# Minibinder variants against ribose 5-phosphate isomerase B

Target, ribose 5-phosphate isomerase B: MRIGEKKIPYLTVRIWMASDHAGFALKAHLKGYLTAQGYEVIDIGTHSEESTDYPIWVHALAKEFPPEERAILICGSGNGVCMTANRYPHLRAALAWNSEIARLARAHNNANVLCLPGRFLTPEEAEQAVEAFLHTEFEGGRHERRLQQLNPSGL

Starting binder: GMTPDNREALEVIAKLLRLIRWFAEKLEAGGDPESASRRIASDAKRAARFLRALAENNPGGELTVREVVEFLADRLR

Co-folded model of the target and the binder:
């Protein structure tokens, strides 16, 4: 059974987004791109190109974000948003600068958050990474065993 | 019967109910009530659409109440 003409991959119908000023333009582009494909986009901020601190927006997203959905975070290099997101147990964030890394972030690492380097990607490269992220299934198996070991406490 | 289409629709409904639970739990923990309420309302409307589609695609009772209840209860554990 399908709702509408296009099947929404992996039952994901809502995409959460946040960025600092360095990621604002790419976030705006991806928001338009994803909205045109039928996704509901929840844009936490920032909302302009004025300088802002990326942790503010990642924290705001994390407070509302259900781990079964998908998020896209963007800053200059993607590192800061990725580091901040990974402070939360319900987030598993991966930095990706091309579609193959984004695919592996899903397939091998079960990431629910994709972090993009806003100053280093063209809009097309970002679209390709996002498409791979949204359409790739987690493979499980040995990858699940490895994910269970991520917590430094081990238990 | 649990056809592939019926299973897919029930999986979506189960996911939406888990999302509603997640946002409700955020409200109990002191989260932003306006944002959480908006998400709950949206997910409930979506679940209602899938339920209506499921009923329309099974007009002869091909999918039983027992099958639906057992499927959802398992996924909502």
């Amino acid at each position: 059974m399908r709702i509408g003409e296009k099947k929404i991959p992996y039952l994901t119908v809502r995409i959460w987004m946040a960025s600092d000023h360095a990621g604002f333009a790419l976030k705006a582009h991806l928001k338009g791109y994803l909205t045109a494909q039928g996704y509901e986009v929840i844009d936490i901020g920032t909302h302009s190109e004025e300088s802002t601190d990326y942790p503010i927006w990642v924290h705001a997203l994390a407070k509302e974000f259900p781990p079964e959905e998908r998020a896209i975070l963007i800053c200059g290099s993607g590192n800061g948003v990725c580091m901040t997101a990974n402070r939360y147990p319900h987030l598993r964030a991966a930095l990706a600068w091309n579609s193959e890394i984004a695919r592996l972030a899903r397939a091998h690492n079960n990431a629910n958050v994709l972090c993009l380097p806003g100053r280093f990607l063209t809009p097309e490269e970002a679209e390709q990474a996002v498409e791979a992220f949204l359409h790739t299934e987690f493979e499980g198996g040995r990858h699940e065993r490895r994910l269970q070991q991520l917590n430094p406490s081990g238990l | 019967g649990m056809t592939p289409d019926n299973r897919e629709a029930l999986e979506v409904i189960a996911k939406l109910l888990r999302l509603i639970r997640w946002f409700a739990e955020k409200l109990e923990a002191g989260g932003d009530p306006e944002s959480a309420s908006r998400r709950i309302a949206s997910d409930a409307k979506r679940a209602a659409r899938f339920l209506r589609a499921l009923a329309e695609n099974n007009p002869g009772g091909e999918l039983t109440v027992r099958e639906v209840v057992e499927f959802l209860a398992d996924r909502l554990r």

All structures and effects on binding described here come from computation, not from experiment.

## Round 1: D43N

D43, on binder helix 2, forms a salt bridge with target R14. In the prediction, the D43N variant binds far less strongly than the starting design, which remains the baseline. It has no reliable placement on the target. Asparagine keeps roughly the shape of aspartate without its charge, so the charge pairing with R14 is probably an anchor.

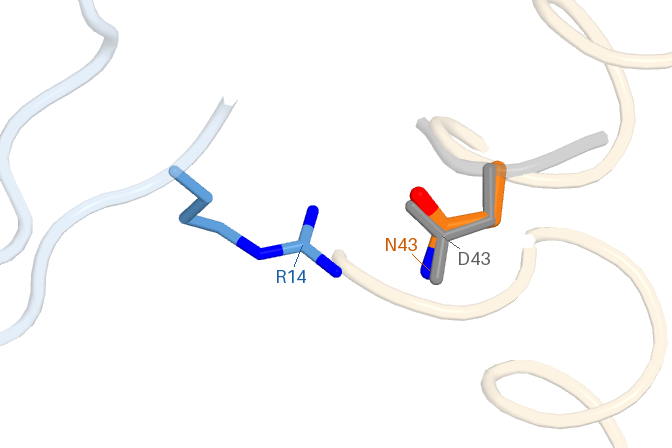
D43N laid onto the baseline pose near target R14, with the old side chain gray, the new one orange and target residues blue. The close-ups each come from a single predicted structure, whose polar contacts are dashed; a bond that most other predictions lack is treated as absent in the text.

## Round 2: E8I/F23Y/L54R

F23, on binder helix 1, rests against target W16 and P66. Binder E8 grazes target M1 and K7, and binder L54 grazes M1. The predicted affinity of E8I/F23Y/L54R falls far below the baseline's. The model cannot settle on a pose. A tyrosine hydroxyl may fit poorly in the nonpolar patch, though the other mutations could also be responsible.

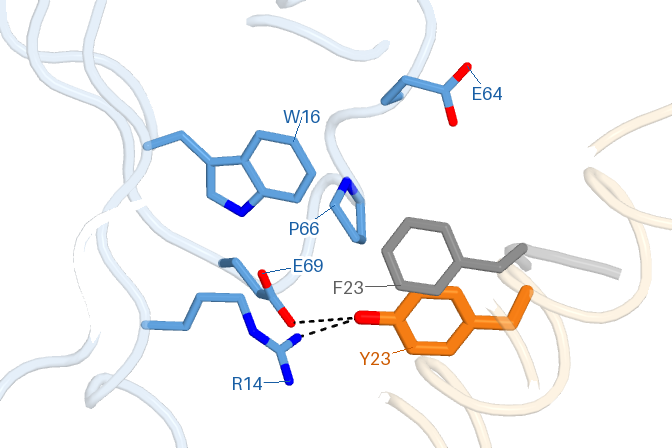
F23Y with target R14, W16, E64, P66 and E69.

## Round 3: F50Y

F50, on binder helix 2, contacts target I3. In mutant F50Y, modelled binding is roughly preserved, and the baseline stays. Tyrosine keeps I3 and also reaches target I8, suggesting that either aromatic ring serves against these aliphatic side chains.

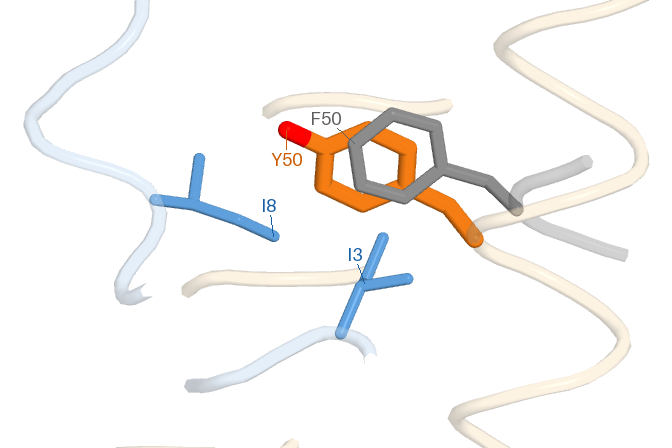
F50Y with target I3 and I8.

## Round 4: L19R/F23Q/D43E

Binder L19 lies against target P66 and E69, binder F23 covers target W16 and P66, and binder D43 pairs with target R14. L19R/F23Q/D43E makes predicted binding far weaker. No dependable pose emerges. Two hydrophobic contacts turn polar while the acid lengthens, and any of these changes could disrupt the fit.

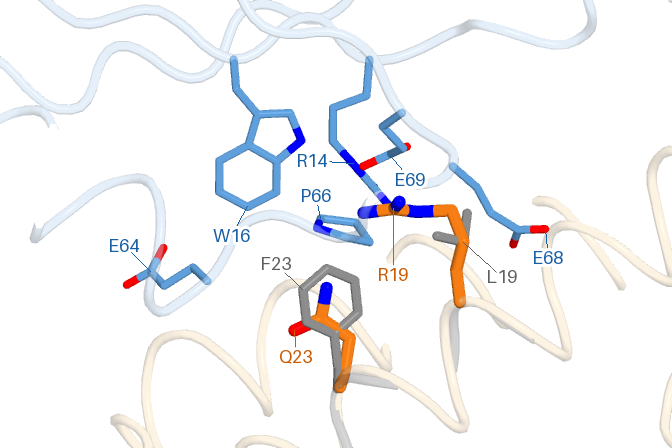
L19R and F23Q laid onto the baseline pose, near target R14, W16, P66 and E69.

## Round 5: S35R

S35, on binder helix 2, hydrogen-bonds to target E64. The S35R variant is predicted to bind more strongly and becomes the baseline. Arginine forms a salt bridge with E64, and this charge pairing likely explains the gain. Binder D32 also no longer sits close to the like-charged E64, binder F23 gains contact with target R14, and binder R39 loses target I42.

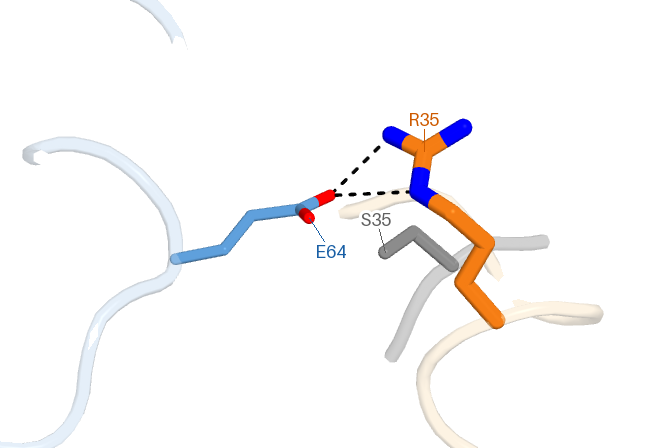
S35R with target E64.

## Round 6: R49T

R49, on binder helix 2, has no consistent contact with the target. The computed affinity of R49T about equals that of the baseline, and the mutation is set aside. Threonine makes no lasting contact either, which probably explains why the swap matters so little.

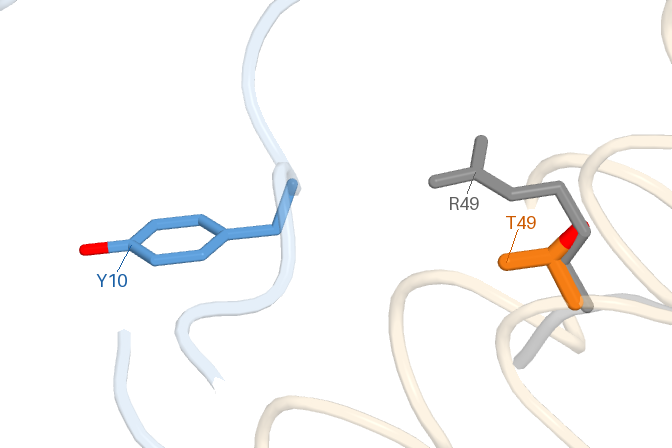
R49T with target Y10.

## Round 7: R18K/K26H/F50L

Binder R18 packs against target E68 and forms a salt bridge with it. Binder K26 grazes target K63, and binder F50 now covers target M1, I3 and I8. For mutant R18K/K26H/F50L, predicted binding is diminished. K18 still touches E68 but loses the salt bridge, L50 keeps only I3, and H26 remains marginal. The lost ion pair and the smaller hydrophobic contact are both plausible causes.

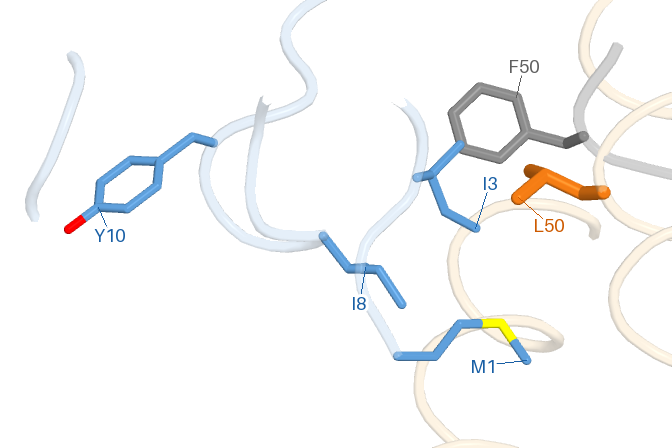
F50L with target M1, I3, I8 and Y10.

## Round 8: V12L/F23N

On binder helix 1, V12 touches target L11, while F23 spans target R14, W16 and P66. V12L/F23N makes modelled binding weaker. L12 contacts target I8 and T12 instead of L11, and N23 only brushes R14. A small amide cannot cover the surface that a phenyl ring does, so F23N is the likelier cause, although it is not tested alone.

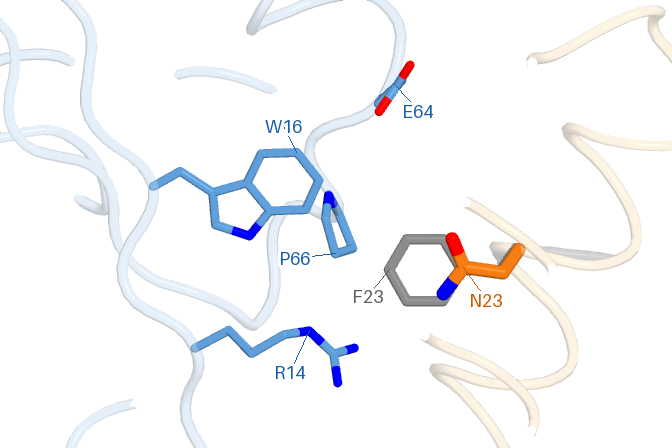
F23N with target R14, W16, E64 and P66.

## Round 9: A53V

A53, on binder helix 2, touches target I3. The A53V variant seems, by prediction, to bind about as strongly as the baseline and is not kept. Valine meets the same I3, while binder K15 loses a hydrogen bond to the backbone of target E68. The added bulk is apparently too little to reach a new partner.

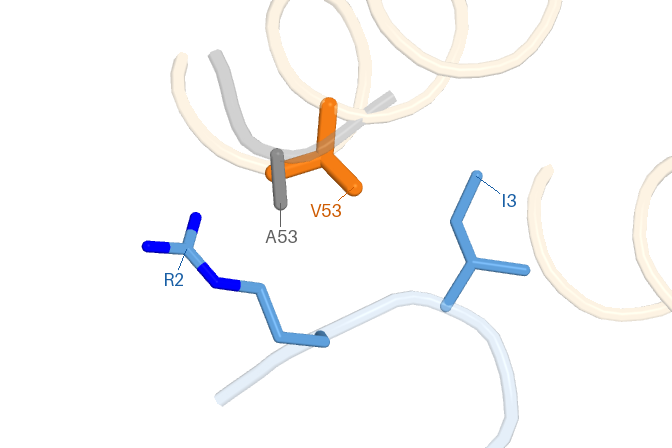
A53V with target R2 and I3.

## Round 10: R18N/W22M/N57E

Binder W22 nestles against target F65, P66, P67 and H90 and hydrogen-bonds to the backbone of target E64. Binder R18 pairs with target E68, and binder N57 has no regular partner. The expected affinity of R18N/W22M/N57E trails the baseline's by a wide margin. Its pose is uncertain. Methionine lacks the broad ring and NH donor of tryptophan, and asparagine cannot form a salt bridge, so helix 1 may lose its hold.

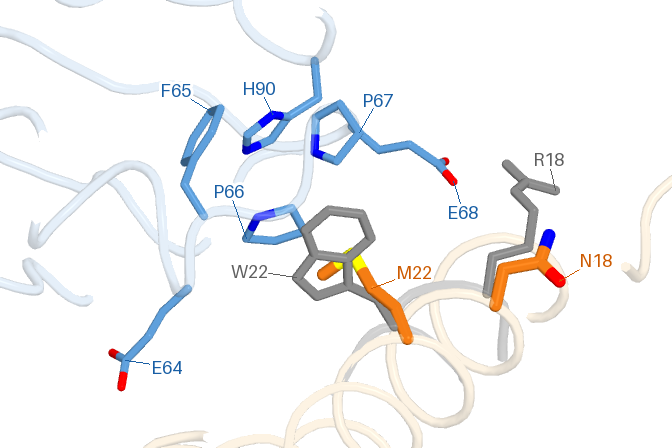
W22M and R18N laid onto the baseline pose, near target E64 through E68 and H90.

## Round 11: A36L/A53W

On binder helix 2, A36 makes no stable contact and A53 touches target I3. Mutant A36L/A53W shows enhanced predicted binding and becomes the baseline.

The pose shifts. L36 packs against target E64, while W53 lies along target K7, I8 and P9 and hydrogen-bonds to the backbone of target K6 and K7. Binder L16 and R46 gain contact with target L11, and R46 bonds to the backbone of target T12. Binder K15 gives up its hydrogen bonds to target L11 and E68 and its packing on E68. The large indole plausibly engages a loop that alanine cannot reach, but L36 may share the credit.

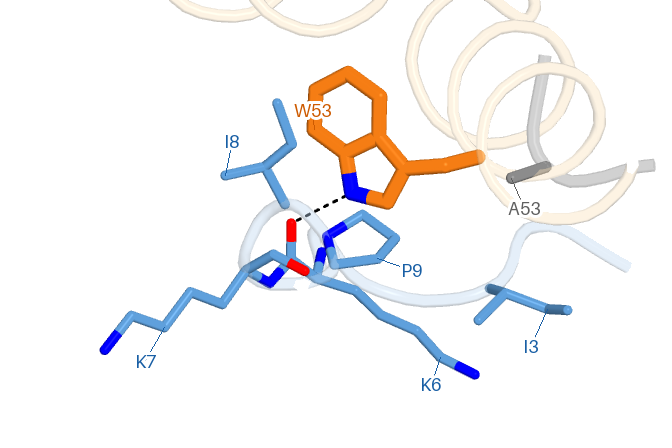
A53W with target I3, K6, K7, I8 and P9.

## Round 12: D32E/R39E

D32, in the binder's loop, grazes target E64. Binder R39 leans on target W16 and now forms a salt bridge with E64. D32E/R39E makes computed binding weaker. E39 pairs with target R14 and touches target I42, but sits near the acidic target E40. That repulsion and the loss of the arginine's contacts may outweigh the gains, which include backbone hydrogen bonds from binder G30 and E32 to target K63 and E64.

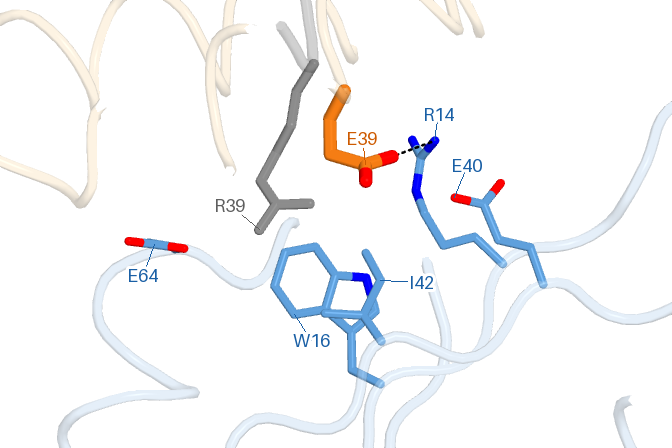
R39E with target R14, W16, E40, I42 and E64.

## Round 13: W22Y/R46V/R49W

Binder W22 holds the target's E64 to P67 stretch and H90. Binder R46 touches target L11 and bonds to the backbone of target T12, and binder R49 now touches target P9. The W22Y/R46V/R49W variant is predicted to bind far less strongly than the baseline. With no trustworthy pose, contacts cannot identify the cause. As in round 10, a large loss accompanies replacement of W22, suggesting that the indole is hard to substitute.

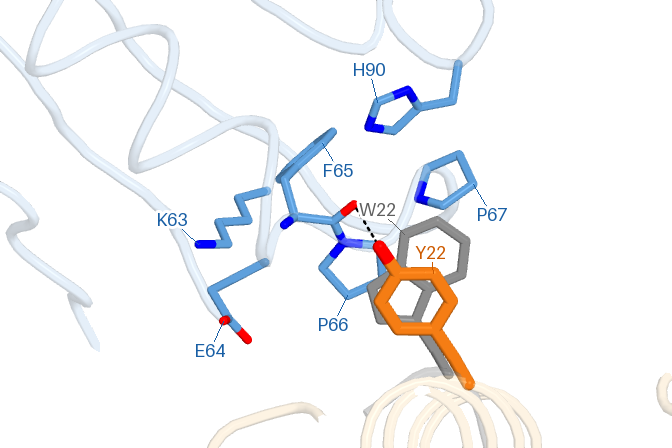
W22Y with target K63 through P67 and H90.

## Round 14: K26Q/L36F

Binder K26 skims target K63, and binder L36 rests on target E64. The modelled affinity of K26Q/L36F is far below that of the baseline. Both new residues keep the old partners, but other contacts suffer: binder W22 and W53 lose hydrogen bonds to the backbones of target E64 and K6, and binder F23 loses target W16. A rigid ring at position 36 may push the binder out of register, though K26Q cannot be excluded.

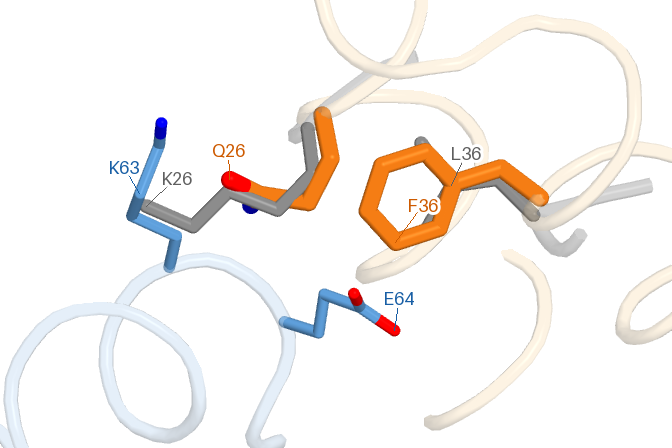
L36F and K26Q with target K63 and E64.

## Round 15: L16V/L19F/R39M

Binder L16 contacts target L11, binder L19 contacts target P66 and E69, and binder R39 engages target W16 and E64. In mutant L16V/L19F/R39M, predicted binding is reduced. The shorter V16 hardly reaches L11. F19 spreads onto target E68, whose salt bridge with binder R18 disappears, possibly through crowding. M39 keeps W16 and adds target R14 and I42 but cannot pair with E64. The new packing apparently fails to offset these losses.

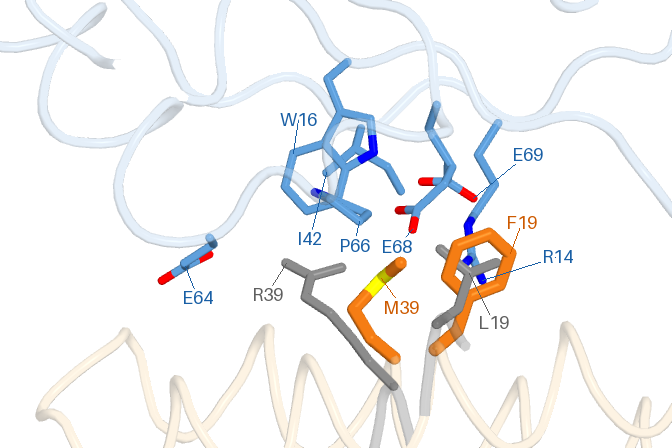
L19F and R39M with target R14, W16, I42, P66, E68 and E69.

## Round 16: R39L/R46K/R49T

Binder R39 engages target W16 and E64. Binder R46 contacts target L11 and T12 near the like-charged target R14, and binder R49 touches target P9. R39L/R46K/R49T makes predicted binding stronger, and all three mutations enter the baseline.

L39 trades the E64 salt bridge for packing across R14 and W16. K46 leaves L11 and T12 for a salt bridge with target E40, though it remains near R14, and T49 keeps P9. Binder G30 and D32 gain backbone hydrogen bonds to target K63 and E64, while binder W53 loses its bond to target K6. The new ion pair and less positive charge around R14 may both help, but the mutations' shares cannot be separated.

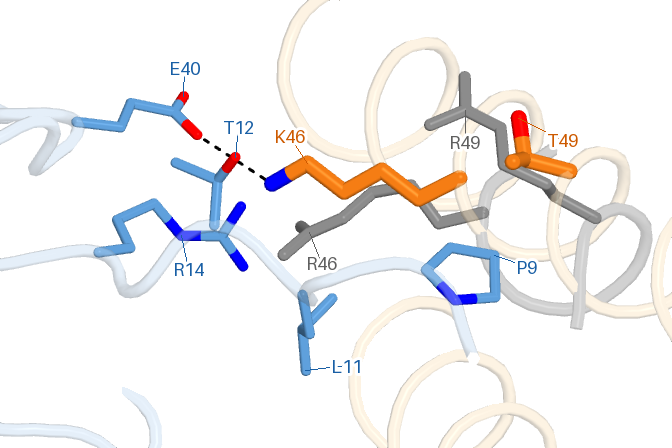
R46K and R49T with target P9, L11, T12, R14 and E40.

## Round 17: F23E/F50Y/W53F

Binder F23 covers target R14, W16 and P66, and binder F50 covers target I8, P9 and L11. Binder W53 lies along target K6 to P9 and bonds to the K7 backbone. The F23E/F50Y/W53F variant is expected to bind less strongly than the baseline. E23 exchanges its packing for a salt bridge with R14, and F53 loses K6 and the hydrogen bond. Y50 keeps its packing and adds bonds to the P9 and L11 backbones. Since F50Y is neutral in round 3, albeit in an earlier pose, the other two mutations are the likelier causes.

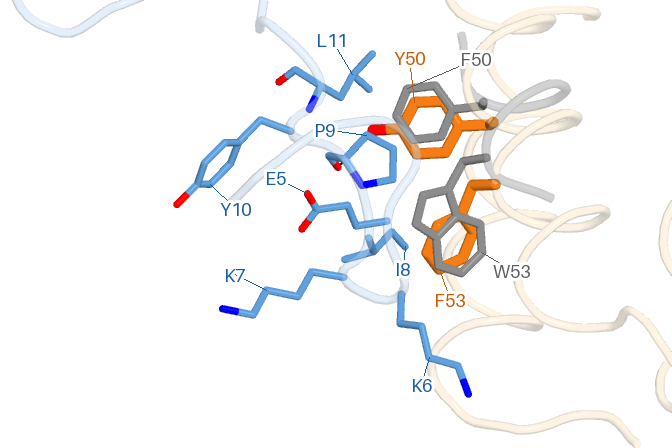
W53F and F50Y with target residues E5 through L11.

## Round 18: F23E/R35N/L39Q

Binder F23 and L39 both lie against target R14 and W16, with F23 also on target P66, while binder R35 pairs with target E64. The predicted affinity of F23E/R35N/L39Q lags far behind the baseline's. No convincing pose is found. Removing the hydrophobic cover of W16 along with a salt bridge probably leaves too little to hold this region.

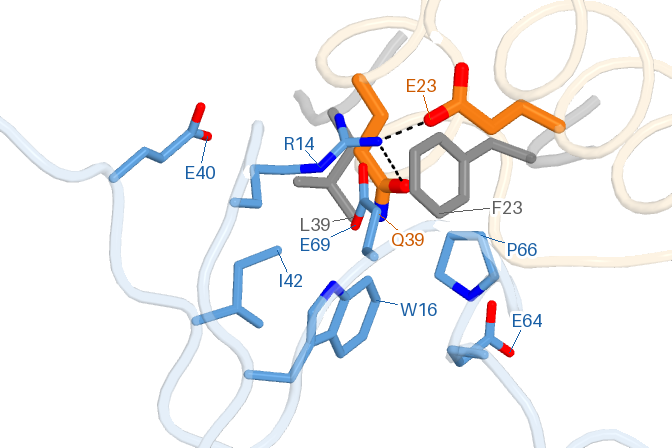
F23E and L39Q with target R14, W16, E40, I42, E64 and P66.

## The final design and what the target wants

The best design is the round 16 variant, which carries S35R/A36L/R39L/R46K/R49T/A53W. Its interface is modelled with confidence, and it is predicted to bind far more strongly than the start.

Final binder: GMTPDNREALEVIAKLLRLIRWFAEKLEAGGDPERLSRLIASDAKKAATFLRWLAENNPGGELTVREVVEFLADRLR

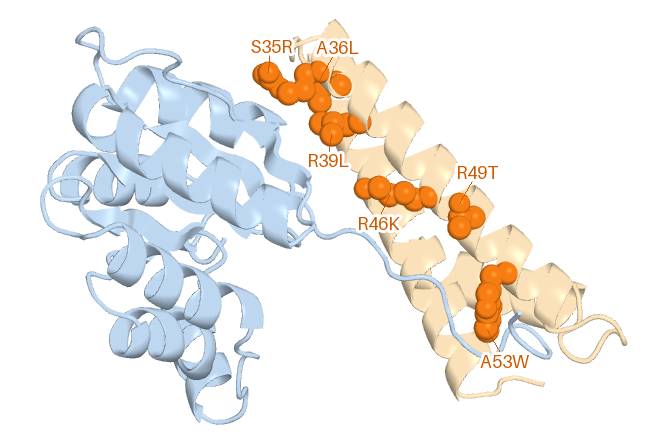
The final complex, with the target pale blue, the binder pale orange and side chains that differ from the start as orange spheres.

On binder helix 1, the predictions favor tryptophan at 22 against target F65 to P67 and H90, and phenylalanine at 23 across target R14, W16 and P66. Leucines at 16 and 19 and an arginine at 18, facing target E68, support them. On helix 2, they favor an aromatic ring at 50 and tryptophan at 53 along the target's K6 to L11 loop, with leucines at 36 and 39. Most of these preferences are inferred from combined mutations.

The clearest evidence from single mutations concerns charge: the predictions favor aspartate at binder position 43 opposite target R14, and arginine at 35 opposite target E64. Lysine at 46, opposite target E40, fits the same pattern. The predictions argue against neutralizing binder D43 and, less directly, against replacing W22, making position 23 polar, placing an acid at 39 or putting a bulky ring at 19 or 36.